Q: The target is an HTH hxlR-type domain-containing protein: MNAVAGFAPNVLAAECPSRQVLKHLTSQWGVLVMLALRDGTQRFSALRRRIGGVSERMLAQTLQVLEADGLVLRVAYPVVPPHVDYALTPLGMAAAQRVAELTGWIEAHLPELLAARG

The starting nanobody, numbered sequentially along its chain, is: QVQLQESGGGLVQAGGSLRLSCAVSGSTSNIKVLDWYRQAPGKQRELVASLIFGRHTNYADSVKGRFTITRDNAKNTVYLQMNSLKPEDTAVYYCHALEYFGGTSADRTQYWGQGTQVTVSS

A: All structures and outcomes here are computed predictions, with no laboratory measurement behind them.

Q: The first step mutates the nanobody's CDR3, leucine 98 to phenylalanine and serine 105 to glutamine. Is this variant predicted to bind more strongly?

A: Yes, it appears to, and it becomes the working design. Leu98 only grazes the target, whereas the larger Phe98 packs against target Val75 and Pro78. That hydrophobic contact may outweigh Gln105 giving up serine's hydrogen bonds to target Glu67.

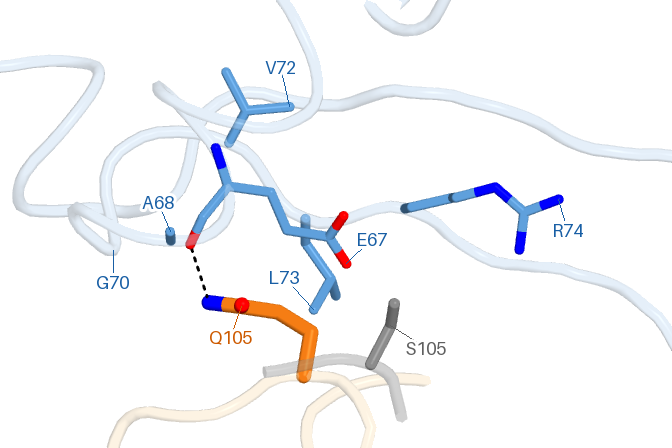
Serine 105 to glutamine near target Glu67 and Arg74, with the old side chain gray, the new one orange and target residues blue. The close-ups each come from a single predicted structure, whose polar contacts are dashed; a bond that most other predictions lack is treated as absent in the text.

Q: How do histidine 56 to phenylalanine in CDR2, phenylalanine 98 to threonine and tyrosine 100 to phenylalanine in CDR3 rank against the working design?

A: Far below it in predicted binding. No reliable pose emerges, so the cause is unclear. In the working design, His56 hydrogen-bonds to the backbone of target Leu88, which a phenylalanine side chain cannot do.

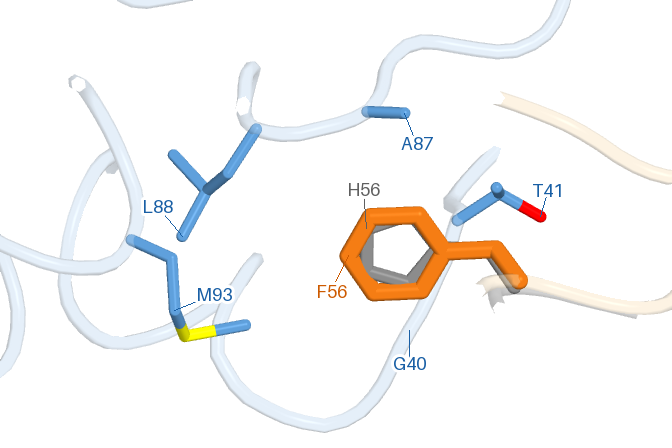
Histidine 56 to phenylalanine beside target Thr41, Ala87 and Leu88.

Q: Do histidine 56 to tyrosine and tyrosine 100 to histidine make the nanobody stickier?

A: No, it is predicted to be much less sticky. Tyr56 still lies against target Thr41, Ala87 and Met93 but loses the Leu88 hydrogen bond, while His100 keeps contact with target Leu73. An aromatic ring alone may not substitute for histidine's polar contact.

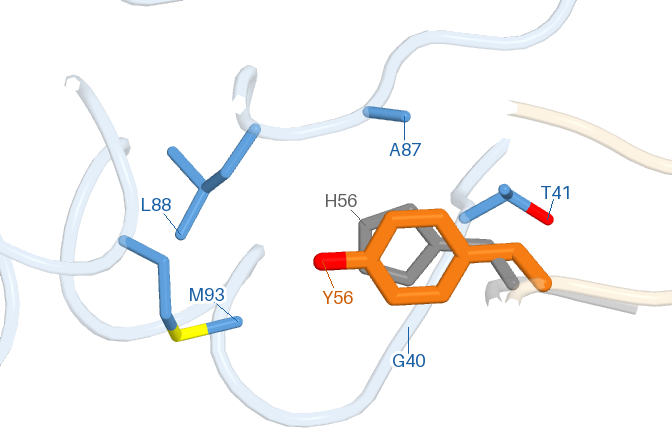
Histidine 56 to tyrosine among target Gly40, Thr41, Ala87 and Met93.

Q: Classify isoleucine 52 to lysine in CDR2, with histidine 96 to tyrosine and phenylalanine 98 to aspartate in CDR3: enhancing, neutral or detrimental?

A: Strongly detrimental to predicted affinity, with no dependable pose. Ile52 and Phe98 normally rest on target Ala87, Val75 and Pro78, nonpolar surfaces that probably suit charges poorly.

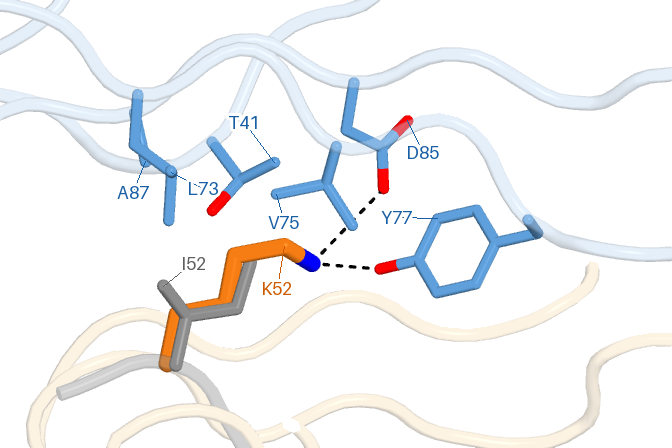
Isoleucine 52 to lysine near target Val75 and Ala87.

Q: Tell me whether affinity is gained or lost with serine 50 to arginine and isoleucine 52 to leucine in CDR2, plus arginine 108 to phenylalanine in CDR3.

A: Much predicted affinity is lost, and the pose is uncertain. Ser50 normally hydrogen-bonds to target Tyr77, and Arg108 to the backbone of target Ala76. A long arginine may crowd the first site, and phenylalanine cannot donate the second bond.

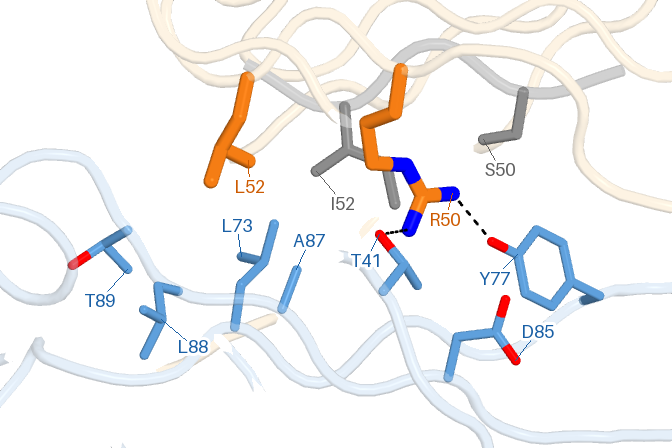
Isoleucine 52 to leucine and serine 50 to arginine near target Tyr77 and Ala87.

Q: Is binding predicted to strengthen with phenylalanine 53 to aspartate in CDR2 and tyrosine 100 to leucine?

A: No, it appears far weaker, without a credible pose. Phe53 normally covers target Leu73, Leu88, Thr89 and Pro90, and Tyr100 also touches Leu73. Removing both rings and adding a charge plausibly undoes that largely hydrophobic patch.

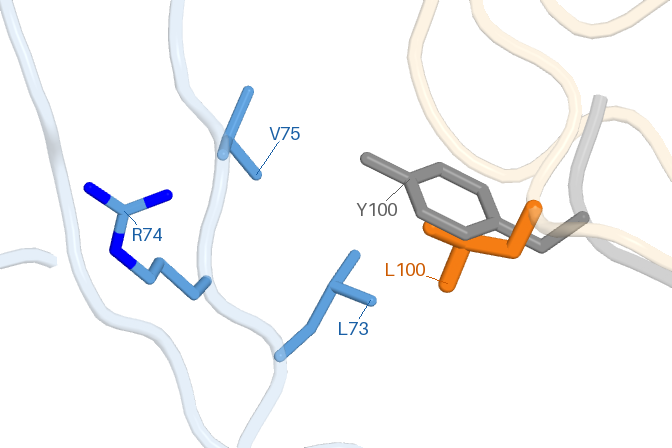
Tyrosine 100 to leucine, overlaid on the earlier pose near target Leu73.

Q: Where do threonine 57 to isoleucine in CDR2 and arginine 108 to histidine rank?

A: Far below the working design in the prediction, with no settled pose. Thr57 has no steady target contact, and histidine may be too short for Arg108's bond to target Ala76, but these contacts hardly explain so large a drop.

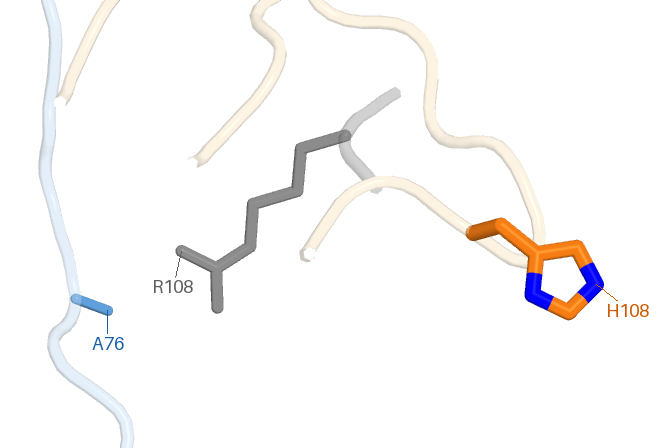
Arginine 108 to histidine, overlaid on the earlier pose near target Ala76.

Q: Is the nanobody stickier with serine 50 to tryptophan and isoleucine 52 to methionine?

A: No, far less sticky by prediction, and it cannot be placed reliably. Tryptophan may be too bulky for serine's spot against target Tyr77, while methionine replaces a compact, branched contact with target Ala87.

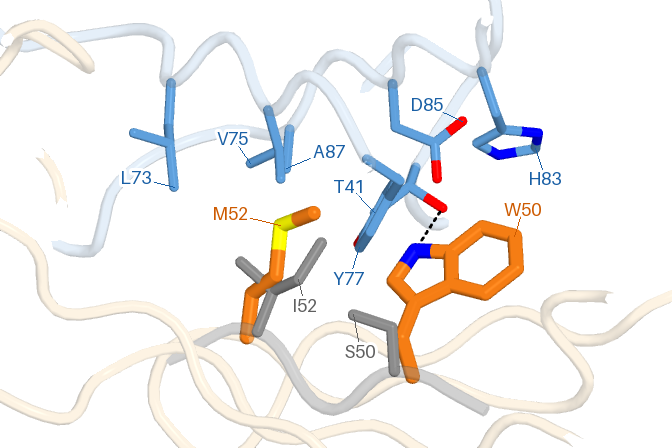
Isoleucine 52 to methionine and serine 50 to tryptophan near target Tyr77 and Ala87.

Q: How would you classify isoleucine 52 to aspartate, threonine 57 to isoleucine and tyrosine 100 to proline?

A: As strongly detrimental to predicted binding, again without a trustworthy pose. Aspartate puts charge where Ile52 meets target Ala87, and proline removes the ring on target Leu73 and may distort CDR3.

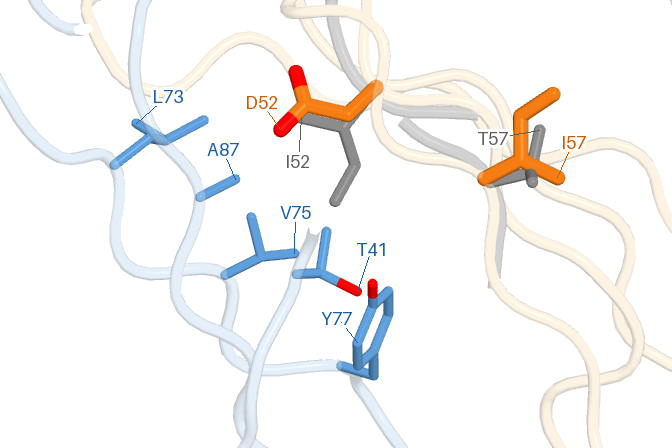
Isoleucine 52 to aspartate and threonine 57 to isoleucine, overlaid on the earlier pose near target Val75 and Ala87.

Q: Is affinity gained or lost with arginine 55 to isoleucine in CDR2, plus glutamine 105 to serine and glutamine 110 to asparagine in CDR3?

A: Predicted affinity is gained, and this becomes the working design. Arg55 only brushes target Met93, whereas Ile55 packs on target Pro90. Ser105 recovers its hydrogen bonds to target Glu67 and its contact with Arg74. These gains may outweigh Asn110's fainter touch on target Pro78 and Ser50's lost hydrogen bond.

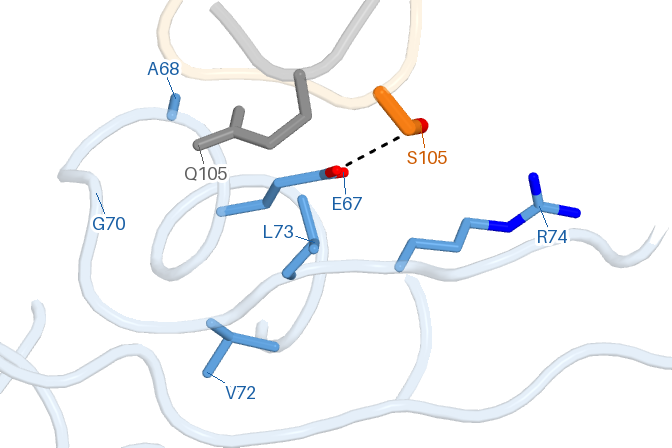
Glutamine 105 to serine beside target Glu67 and Arg74.

Q: Do isoleucine 52 to glycine, histidine 56 to valine and serine 105 to tyrosine strengthen predicted binding?

A: No, it appears much weaker, with no clear pose. Glycine has no side chain to lay on target Ala87, valine lacks histidine's hydrogen-bonding ring, and tyrosine may crowd target Glu67.

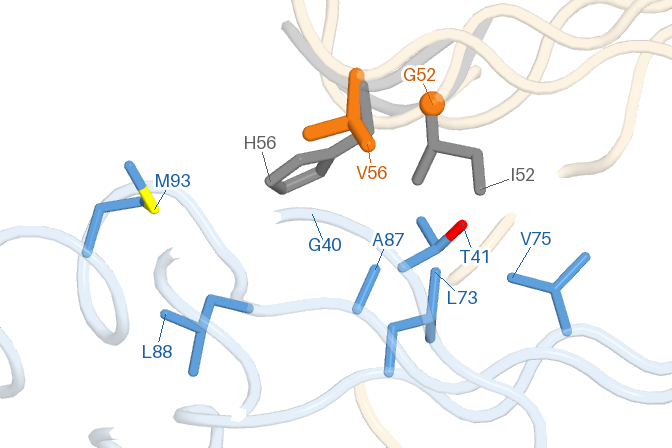
Histidine 56 to valine and isoleucine 52 to glycine, overlaid on the earlier pose near target Ala87 and Leu88.

Q: How does serine 50 to glutamate, with threonine 104 to isoleucine in CDR3, rank?

A: Far below the working design in predicted binding. Glu50 hydrogen-bonds to target Tyr77 but sits close to target Asp85, so the like charges probably repel. Ile104 also retains little of threonine's contact with target Glu67.

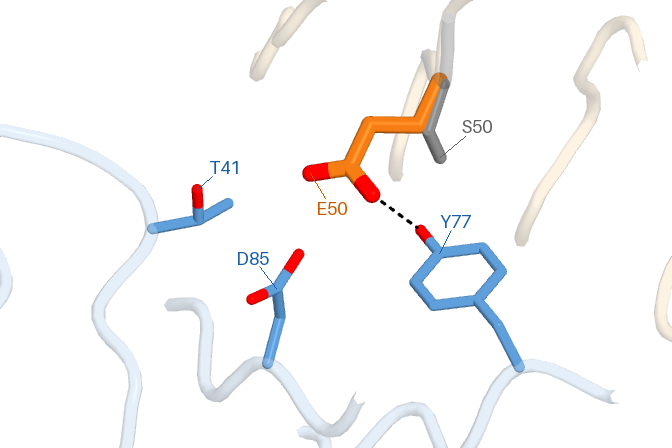
Serine 50 to glutamate near target Tyr77 and Asp85.

Q: Do tyrosine 100 to lysine and threonine 104 to serine make it stickier?

A: No, it is predicted to be less sticky. Lys100 still touches target Leu73 and forms a salt bridge with Glu67, but Ser104 loses steady contact, and Phe98 shifts off target Val75 and Pro78. The new charge pair apparently does not compensate.

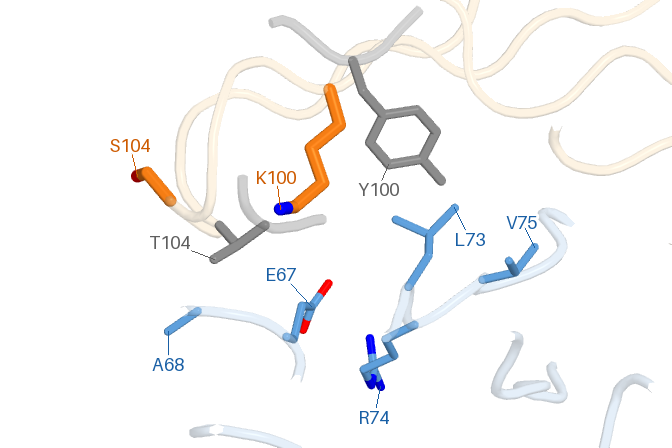
Tyrosine 100 to lysine and threonine 104 to serine near target Glu67 and Leu73.

Q: Are tyrosine 100 to histidine and serine 105 to asparagine enhancing, neutral or detrimental?

A: Detrimental to predicted affinity. His100 stays on target Leu73, but Asn105 scarcely reaches target Glu67 and loses serine's hydrogen bonds. The earlier His100 variant fell further, hinting that Tyr56 contributed there, although the backgrounds differ.

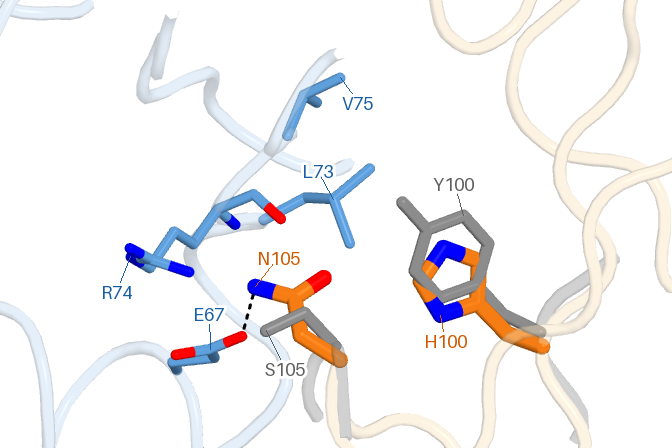
Serine 105 to asparagine and tyrosine 100 to histidine near target Glu67 and Leu73.

Q: What happens to affinity with serine 50 to tyrosine, phenylalanine 98 to aspartate and, in CDR3, glycine 103 to asparagine?

A: It is predicted to fall sharply. Tyr50 adds hydrogen bonds to target Thr41 and Asp85, and Asn103 meets target Gly70. However, Asp98 abandons target Val75, Tyr77 and Pro78, suggesting that the new polar contacts cannot replace that packing.

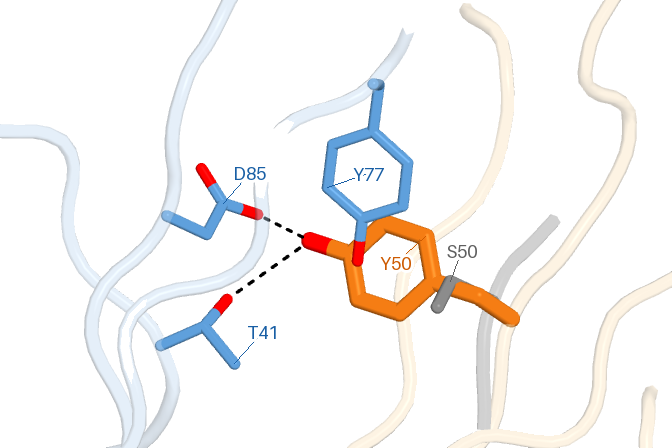
Serine 50 to tyrosine near target Thr41, Tyr77 and Asp85.

Q: Is binding predicted to be stronger with threonine 104 to alanine and serine 105 to threonine?

A: No, it appears comparable, so the working design stays. Both positions let go of target Glu67, while Ser50 gains a hydrogen bond to target Tyr77 and Tyr100 one to the backbone of target Arg74. The Glu67 contacts therefore seem replaceable.

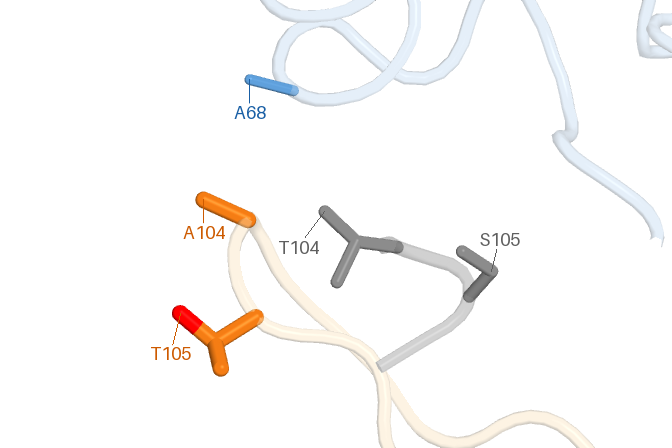
Serine 105 to threonine and threonine 104 to alanine near target Ala68, with the old binder overlaid on the new pose.

Q: Where do aspartate 35 to phenylalanine in CDR1, histidine 56 to tryptophan and tyrosine 100 to lysine rank?

A: Far below the working design in predicted binding, with no convincing pose. Lys100 accompanied a smaller loss earlier, so added bulk is suspect, either at position 35 near target Tyr77 or at 56 near target Leu88.

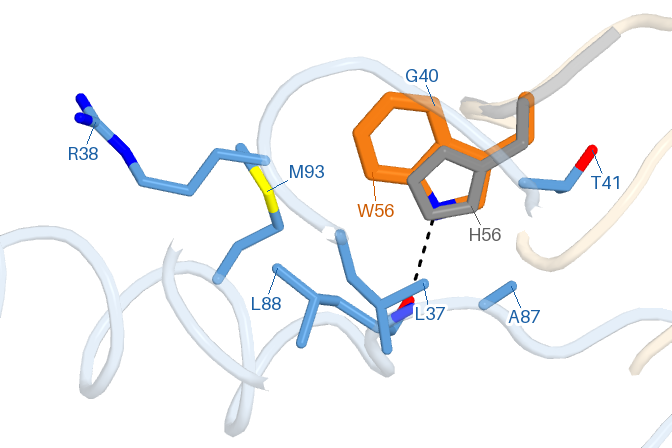
Histidine 56 to tryptophan near target Thr41, Ala87 and Leu88.

Q: Do phenylalanine 98 to tryptophan, serine 105 to methionine and arginine 108 to glutamine add stickiness?

A: No, predicted stickiness drops greatly. Trp98 still packs on target Val75 and Pro78, but Met105 loses the hydrogen bonds to target Glu67, and Gln108 makes no steady contact. Framework Arg45 also loses its bond to Pro78's backbone. No single culprit stands out.

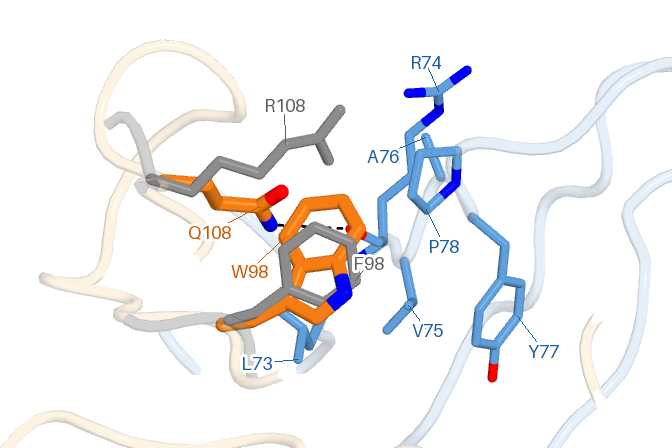
Phenylalanine 98 to tryptophan and arginine 108 to glutamine near target Val75, Ala76 and Pro78.

Q: How would you classify aspartate 35 to glycine with phenylalanine 98 to methionine?

A: As enhancing predicted affinity, so both are kept. Gly35 drops aspartate's slight contact with target Tyr77, and Met98 packs only on target Val75. Meanwhile Ile52 regains Val75, Ser50 hydrogen-bonds to Tyr77, and Tyr100 to the backbone of target Arg74. Less bulk and charge may let the surfaces settle together, though neither mutation is isolated.

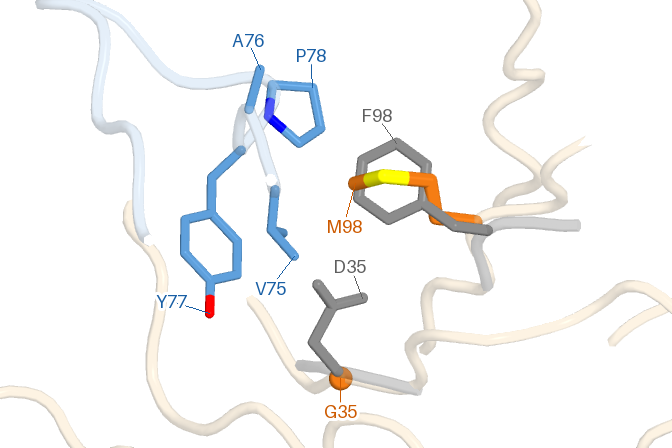
Phenylalanine 98 to methionine and aspartate 35 to glycine near target Val75 and Tyr77.

Q: Which design is best overall?

A: This last one, with a confidently modelled interface and far stronger predicted binding than the start. It carries aspartate 35 to glycine, arginine 55 to isoleucine, leucine 98 to methionine and glutamine 110 to asparagine: QVQLQESGGGLVQAGGSLRLSCAVSGSTSNIKVLGWYRQAPGKQRELVASLIFGIHTNYADSVKGRFTITRDNAKNTVYLQMNSLKPEDTAVYYCHAMEYFGGTSADRTNYWGQGTQVTVSS

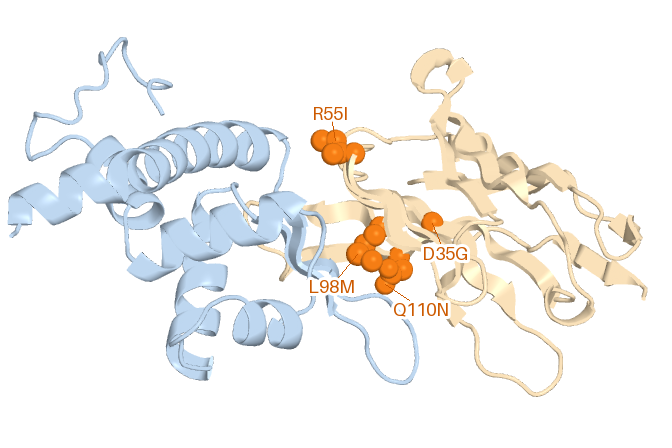
The final complex, with the target pale blue, the nanobody pale orange and side chains that differ from the start as orange spheres.

Q: What does this target want from a binder?

A: The predictions favor nonpolar cover for its strands and adjoining residues: nanobody Val33, Ile52 and Met98 on target Val75, Phe53 and Tyr100 on Leu73, and Phe53 and Ile55 on Pro90. The target's Tyr77 to Val79 loop is held by nanobody Tyr37, Leu47, His96, Asn110 and Trp112.

They also favor compact hydrogen-bonding residues: nanobody Ser50 at target Tyr77, His56 at the Leu88 backbone and Asn58 at Thr41. Ser105 suits target Glu67 but seems less essential.

They disfavor charge at nanobody positions 52, 53 and 98, an acid near target Asp85, bulk at 35 and 50, and replacing His56 or Tyr100. Because the mutations come in groups, these preferences remain inferences.